Designing a minibinder against a DsrE family protein

The target is a DsrE family protein: MEHHAGKKLVVLWTSGEKITAMNMVMLYCLNSKLKGWWDEVTLLVWGASTGLLAEDGEIQTYLSTLQEAGVEVIACKKCAENLGAAEKLENLGVKVFYTGQYLTEKIQSGHKILSV

The starting binder is: NLLDYLLGEGYTLGQAKIIVGIMYAQSDSEKEKRELRRLRKRIARLNGEYSENMDEEIERRAPIYAMQDQ

Predicted starting complex, target first:
């Protein structure tokens, strides 16, 4: 059990809406990390966001910025495979695996979850 | 020196590179922008990044960096 899980954030990113992705989801992830609001920030890509991330070059540039800032980015493998995007996401440096148990364990350990 | 300041605040080289990029995108001074572009390239090289396309990368990221002034 993580001793400081209360300062660890998982952002469950499901929406495929680009304005929200750029102006809230990815903006918050980046600022949270750079301003030290959270000790850890993980962006978990699951749902319609998978297609947006796999296909949009501007979102992919934002992704690269988040990763350079130290935001961990992971994605649901089943969702990515269903959309034919798993290889693309892996090429972008996104860790792709079956994330249901991961999310469950983070919730149960006291990580903070923000769903968008 | 700005990099020494950022590292002293606890930022990683990757984070320092982003912060300098944000300053570049928000600057109205051509002299300052040239200095910040040069510094960002130096940080990237110190971080083990070797690319002939650094100027293109800086400009591709500028719209994202400009959003951070909120």

All structures and binding effects here come from computer modelling, and none is measured.

Trial 1. Problem: Up, down or flat: where does binding go after the binder substitutions Q15→W + I18→Q + M67→Y + Q68→L? Solution: Far down, by prediction. Originally, binder Q15 and I18 share target A69, binder M67 rests on target M22 and N23, and binder Q68 hydrogen-bonds to target N31 and Y62. The variant has no reliable bound arrangement, and no single substitution can be blamed. The starting design remains the template, the best design so far, on which each trial builds.

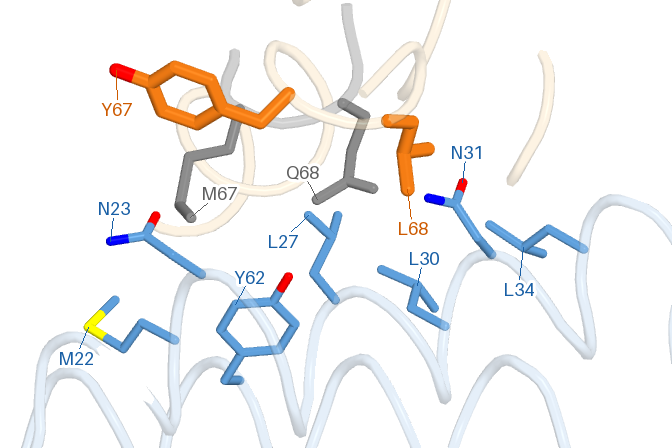
Binder Q68→L and M67→Y near target M22, N23, N31 and Y62, with old side chains gray, new ones orange and target residues blue. These views use one predicted model apiece and draw its polar contacts as dashes; the text goes by what most predictions agree on, which may be fewer bonds.

Trial 2. Problem: Could Q15→F weaken the interaction with the target? Solution: Yes, it is predicted to weaken it. Binder Q15, in helix 2, lies against target L34 and A69 and hydrogen-bonds to the latter's backbone. Phenylalanine cannot make that bond, which may explain the loss, although the variant's placement is uncertain. The template keeps Q15.

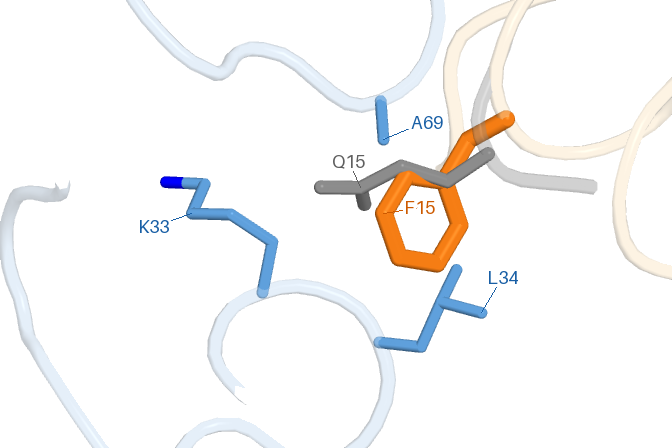
Binder Q15→F beside target K33, L34 and A69.

Trial 3. Problem: In your view, does Y11→M + K17→Y + Y65→N + M67→Y make the binder stick better? Solution: No, predicted binding is much worse, and the template stands. Binder Y11 hydrogen-bonds to the backbone of target L34, and binder K17 forms a salt bridge with target E68. Their replacements lack the hydroxyl and the charge. Binder Y65, which grazes target T65, and binder M67 change too, and without a trustworthy pose the cause stays open.

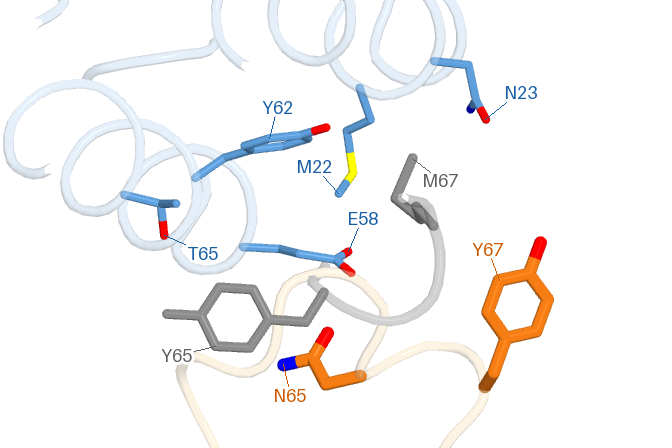
Binder M67→Y and Y65→N, overlaid on the template's pose, near target M22, N23, Y62 and T65.

Trial 4. Problem: How does Q15→M + I18→V + R60→N + R61→Y alter the interaction? Solution: The modelled interaction is greatly diminished, so the template stays. In binder helix 4, R60 only brushes target T61, but binder R61 hydrogen-bonds to target S64 and T65 and pairs with target E68. Tyrosine cannot supply that salt bridge, one plausible cost alongside the helix 2 changes. No dependable complex emerges.

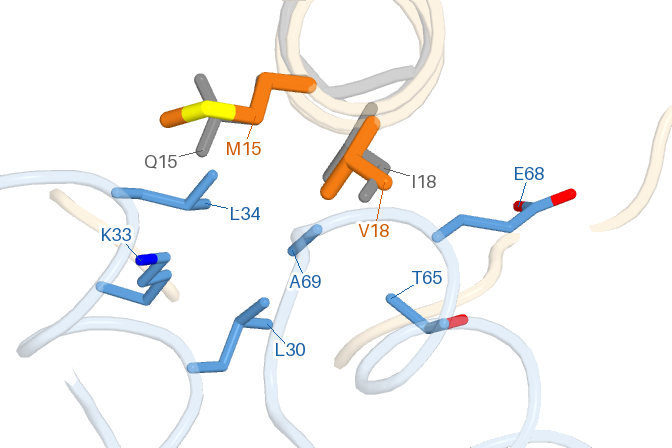
Binder I18→V and Q15→M among target L34, T65, E68 and A69.

Trial 5. Problem: Would I18→A + M67→L hurt how this binder sticks? Solution: Yes, it is predicted to hurt. Binder I18 nestles against target T65, E68 and A69, whereas alanine hardly reaches the surface, and binder L67 only skims the patch methionine covers. Binder R61 loses its hydrogen bond to target T65. Looser packing seems to outweigh new contacts from binder K17 and R40 to target E68. Neither substitution is kept.

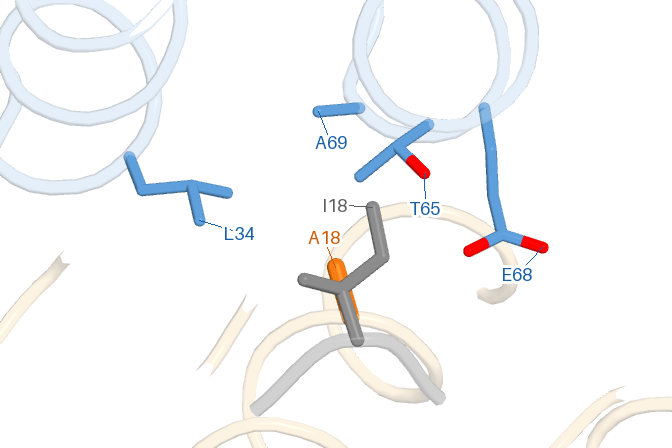
Binder I18→A facing target L34, T65, E68 and A69.

Trial 6. Problem: Is binding up, down or flat after I18→Y + R60→S + R61→Y + Q68→N? Solution: Sharply down in the prediction, leaving the template unchanged. The binder gives up both arginines, puts a bulky ring where I18 fits, and shortens the amide that reaches target N31 and Y62. Any of these could matter, but the variant cannot be placed well enough to tell.

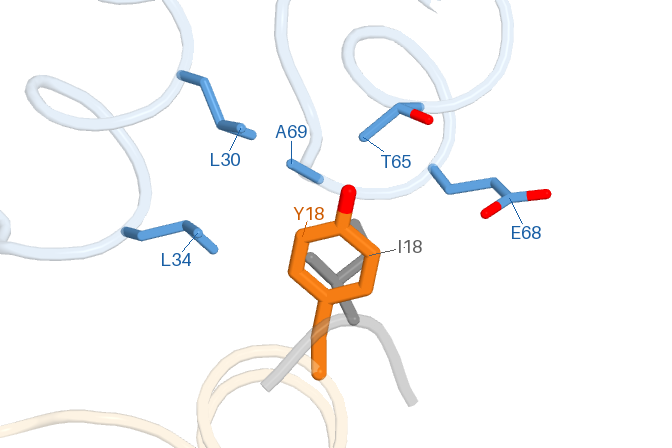
Binder I18→Y near target L30, L34, T65, E68 and A69.

Trial 7. Problem: Could Q15→I + I18→N + R61→F + Q68→Y weaken the interaction? Solution: Yes, a large loss is predicted, and the template is retained. Binder positions 15 and 61 lose their hydrogen-bonding groups, nonpolar I18 turns polar, and Q68 becomes a ring. This plausibly mismatches the target surface from S64 to A69, though there is no credible pose to inspect.

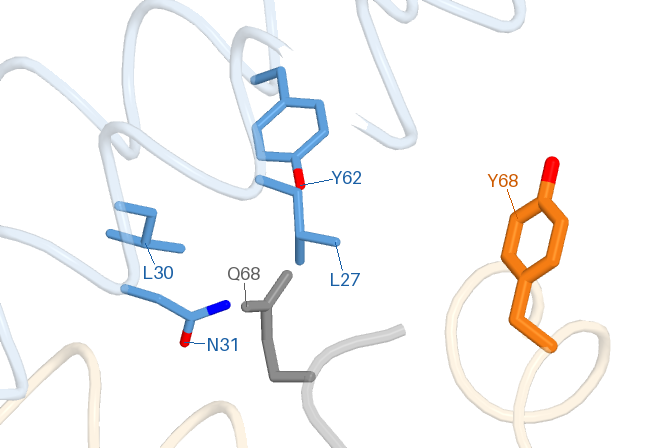
Binder Q68→Y, overlaid on the template's pose, near target L27, L30, N31 and Y62.

Trial 8. Problem: Would you say G14→A + L39→A + E49→R + M67→L makes the binder stick better? Solution: No, computed binding is far worse. Binder G14 and E49 lie near target E68, so reversing the charge at 49 might seem helpful. Binder L39 has no steady target contact, but trimming it could loosen the fold around helix 3. With the complex uncertain, that remains a guess. The template stays.

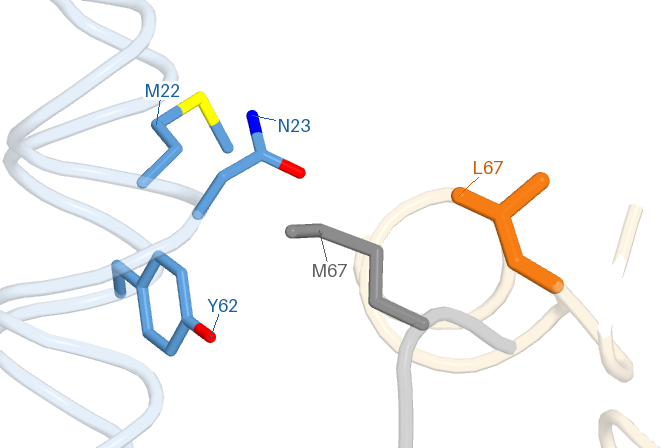
Binder M67→L, overlaid on the template's pose, beside target M22, N23 and Y62.

Trial 9. Problem: How does the Y65→L substitution alter the interaction? Solution: The predicted interaction is enhanced. Binder Y65, in helix 4, just grazes target T65, while leucine lightly touches both target L30 and T65. A smaller, helix-friendly side chain may sit more comfortably here, though such faint contacts explain little. This variant becomes the template.

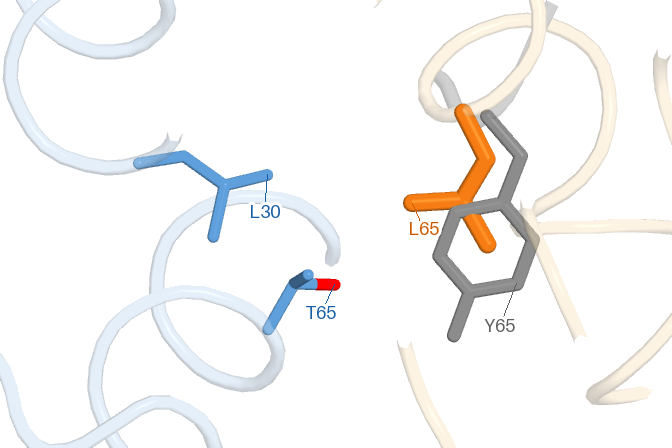
Binder Y65→L next to target L30 and T65.

Trial 10. Problem: Would G14→A + D28→K hurt binding? Solution: No, it is actually predicted to help. Binder G14 scarcely meets target E68, whereas alanine's methyl group rests against it and may also steady helix 2. Binder E57 no longer sits near the like charge of target E68. Binder position 28, in a loop, makes no lasting target contact either way, yet its share cannot be separated. Both substitutions join the template.

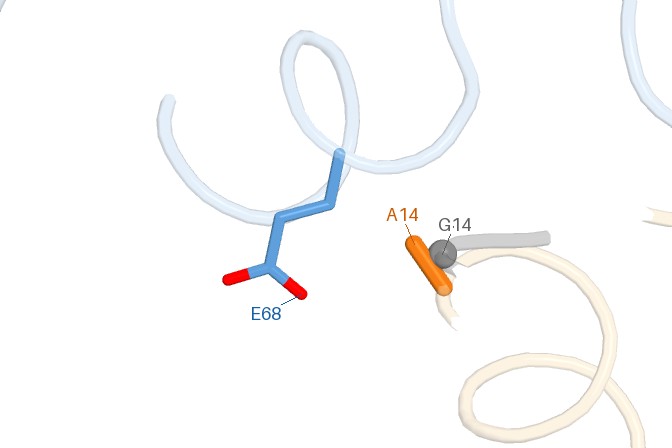
Binder G14→A beside target E68.

Trial 11. Problem: Up, down or flat: what follows R60→T + R61→T + D69→N + Q70→V? Solution: Predicted binding goes far down. Binder R60 now leans on target T61, and binder R61 engages target S64, T65 and E68, but the threonines appear too short to do more than brush this helix. Binder A14 also loses its packing. In the binder's tail, N69 gains a backbone hydrogen bond with target K35, which binder V70 grazes, apparently without compensating. The template holds.

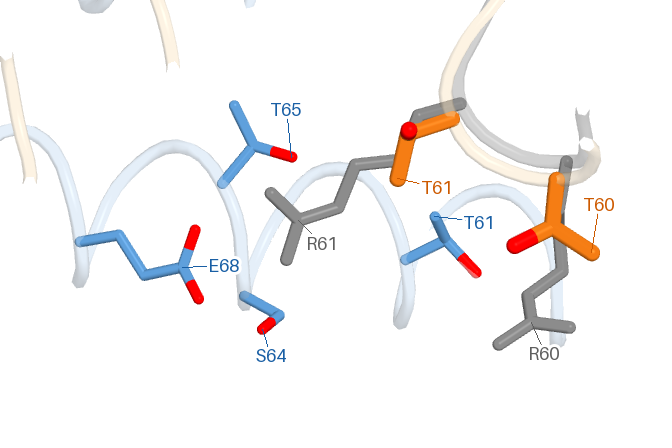
Binder R61→T and R60→T opposite target T61, S64, T65 and E68.

Trial 12. Problem: Could D4→N + A25→G + R40→Y + M67→L weaken the interaction? Solution: Unlikely; it is predicted to strengthen it. Binder positions 4, 25 and 40 have no steady target contact before or after. Binder L67 trades methionine's packing for light touches on target M22, N23, L27 and Y62, and binder E57 again approaches target E68. The contacts do not explain the gain, and M67→L also appears in the losses of trials 5 and 8. All four enter the template.

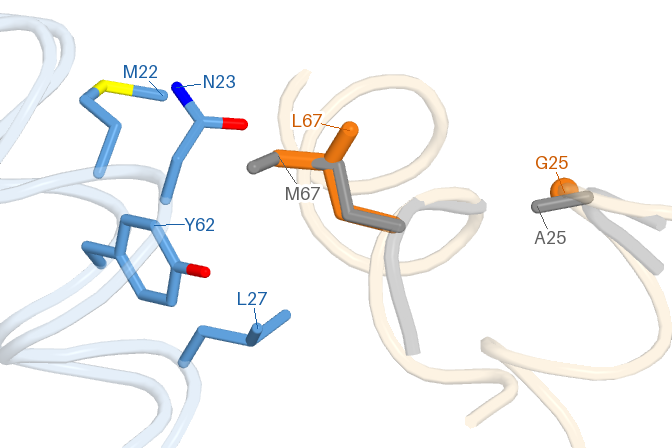
Binder M67→L and A25→G, with target M22, N23, L27 and Y62.

Trial 13. Problem: Do you think Q15→I + L65→H makes the binder stick better? Solution: No, modelled binding is worse, so neither is kept. Binder I15 still lies against target L34 and A69 but lacks the backbone hydrogen bond, while binder H65 touches as lightly as leucine. Binder I18 gains packing on target L34, but binder Y11 loses its bond there and binder Q68 loses its packing on target L30. Nonpolar contact seems a poor exchange for these bonds.

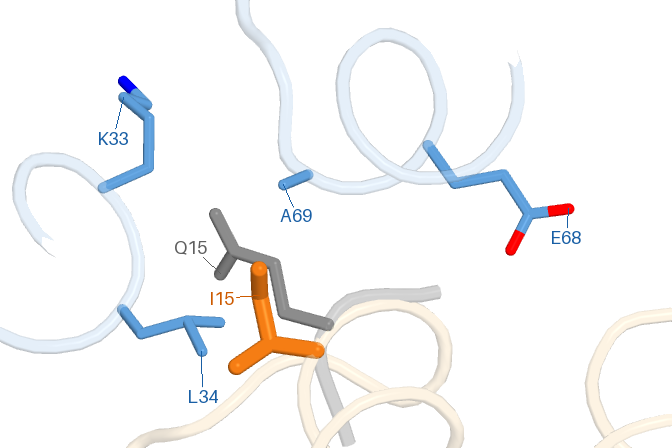
Binder Q15→I near target K33, L34, E68 and A69.

Trial 14. Problem: How is the interaction altered by R61→H + Q68→R? Solution: It is predicted to be severely diminished. Binder H61 keeps only a faint touch on target T65, and binder R68 abandons glutamine's contacts with target L30 and Y62. The binder shifts, bringing its Y11, I64 and Q70 against target L34, L30 and K35, respectively, but these contacts seem unable to replace the lost polar network. The template is unchanged.

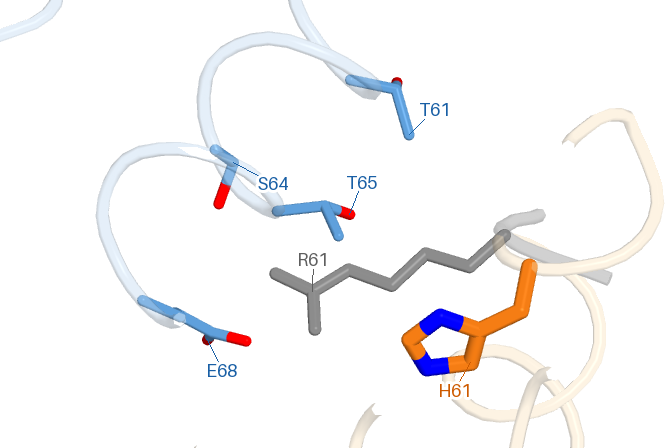
Binder R61→H facing target T61, S64, T65 and E68.

Trial 15. Problem: Would Q15→V + Q70→T hurt the binder's hold? Solution: Yes, it is expected to hurt, and the template stays. Binder V15 hardly reaches target L34 and A69 and cannot make glutamine's hydrogen bond. As in trial 13, binder I18 settles onto target L34 while binder Y11 loses its bond, suggesting that Q15 helps position Y11. Binder T70 also gives up faint contacts with target N31, K35 and W37.

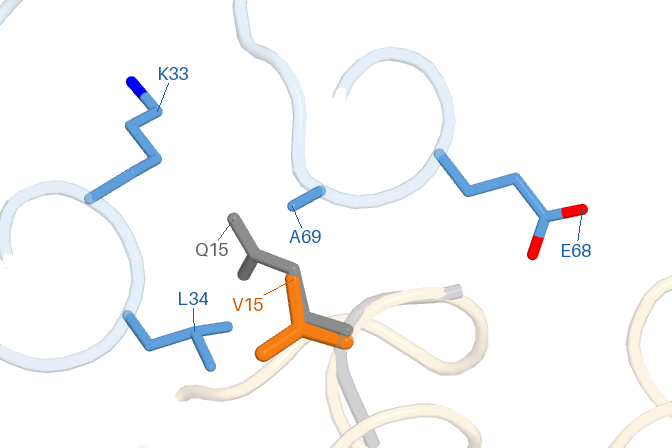
Binder Q15→V beside target K33, L34, E68 and A69.

Trial 16. Problem: Does binding go up, go down or stay flat after I64→L + Q70→H? Solution: About flat, by prediction. Binder L64 keeps isoleucine's packing on target E58 and T61 but swaps target Y62 for M22. Binder L65 picks up target Y62 and T65, and binder Y11 leans on target L34, while binder H70 makes no steady contact. The exchanges seem to balance, and the template remains.

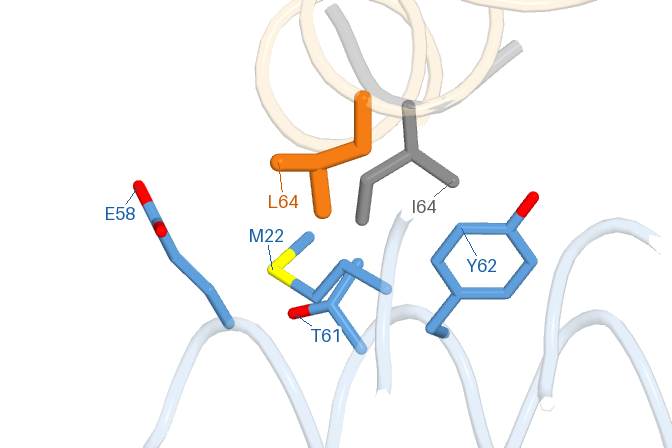
Binder I64→L among target M22, E58, T61 and Y62.

Trial 17. Problem: Could A14→G + Q15→F + R61→E + I64→Y weaken the interaction? Solution: Yes, predicted binding falls steeply, and nothing is kept. The binder loses A14's light touch on target E68 and Q15's bond to target A69. Binder E61 could repel target E68, and binder Y64 could crowd target T61 and Y62. These are inferences, since no reliable pose is found.

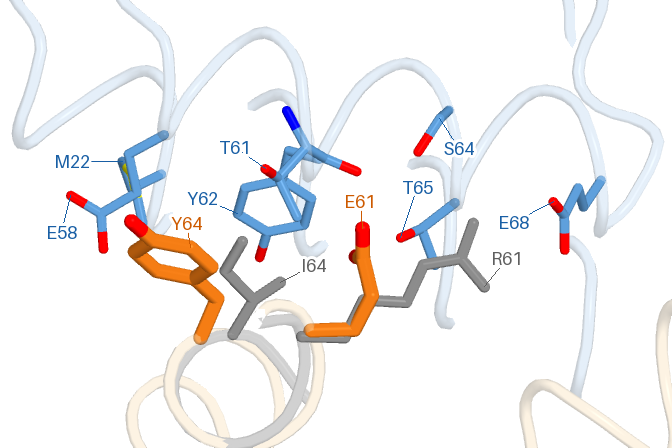
Binder I64→Y and R61→E, overlaid on the template's pose, near target T61, Y62, T65 and E68.

The best design comes from trial 12 and carries D4→N + G14→A + A25→G + D28→K + R40→Y + Y65→L + M67→L. It has a confidently modelled interface and is predicted to bind far better than the start.

Its sequence is: NLLNYLLGEGYTLAQAKIIVGIMYGQSKSEKEKRELRRLYKRIARLNGEYSENMDEEIERRAPILALQDQ

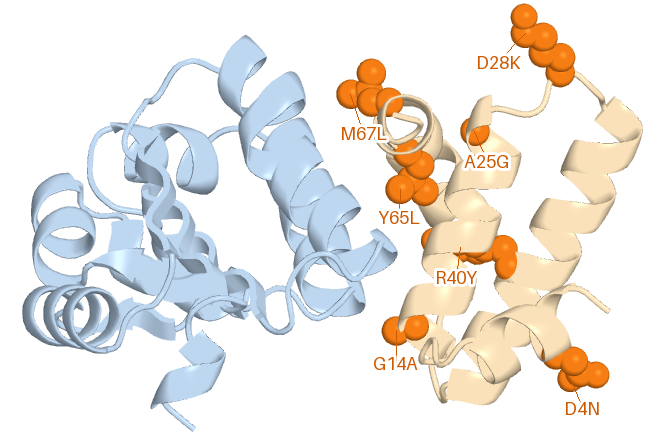
The final complex, with the target pale blue, the binder pale orange and side chains that differ from the start as orange spheres.

What does this target want? The predictions favor a long, positive arginine at binder position 61 to engage target S64, T65 and E68, with binder K17 also pairing with E68. They favor hydrogen-bonding side chains nearby: binder Q15 and Y11 for the backbones of target A69 and L34, and binder Q68 for target Y62. Nonpolar packing comes from binder I18 and I64, with leucine apparently tolerated at 64, and binder R60 rests on target T61. Leucine is preferred to tyrosine at binder position 65, the only gain isolated, and alanine at 14 may help.

The predictions disfavor hydrophobic replacements for binder Q15. Every trial replacing binder I18, R61 or Q68 also fares worse, though always alongside other substitutions. The favored designs keep these central residues and vary the positions around them.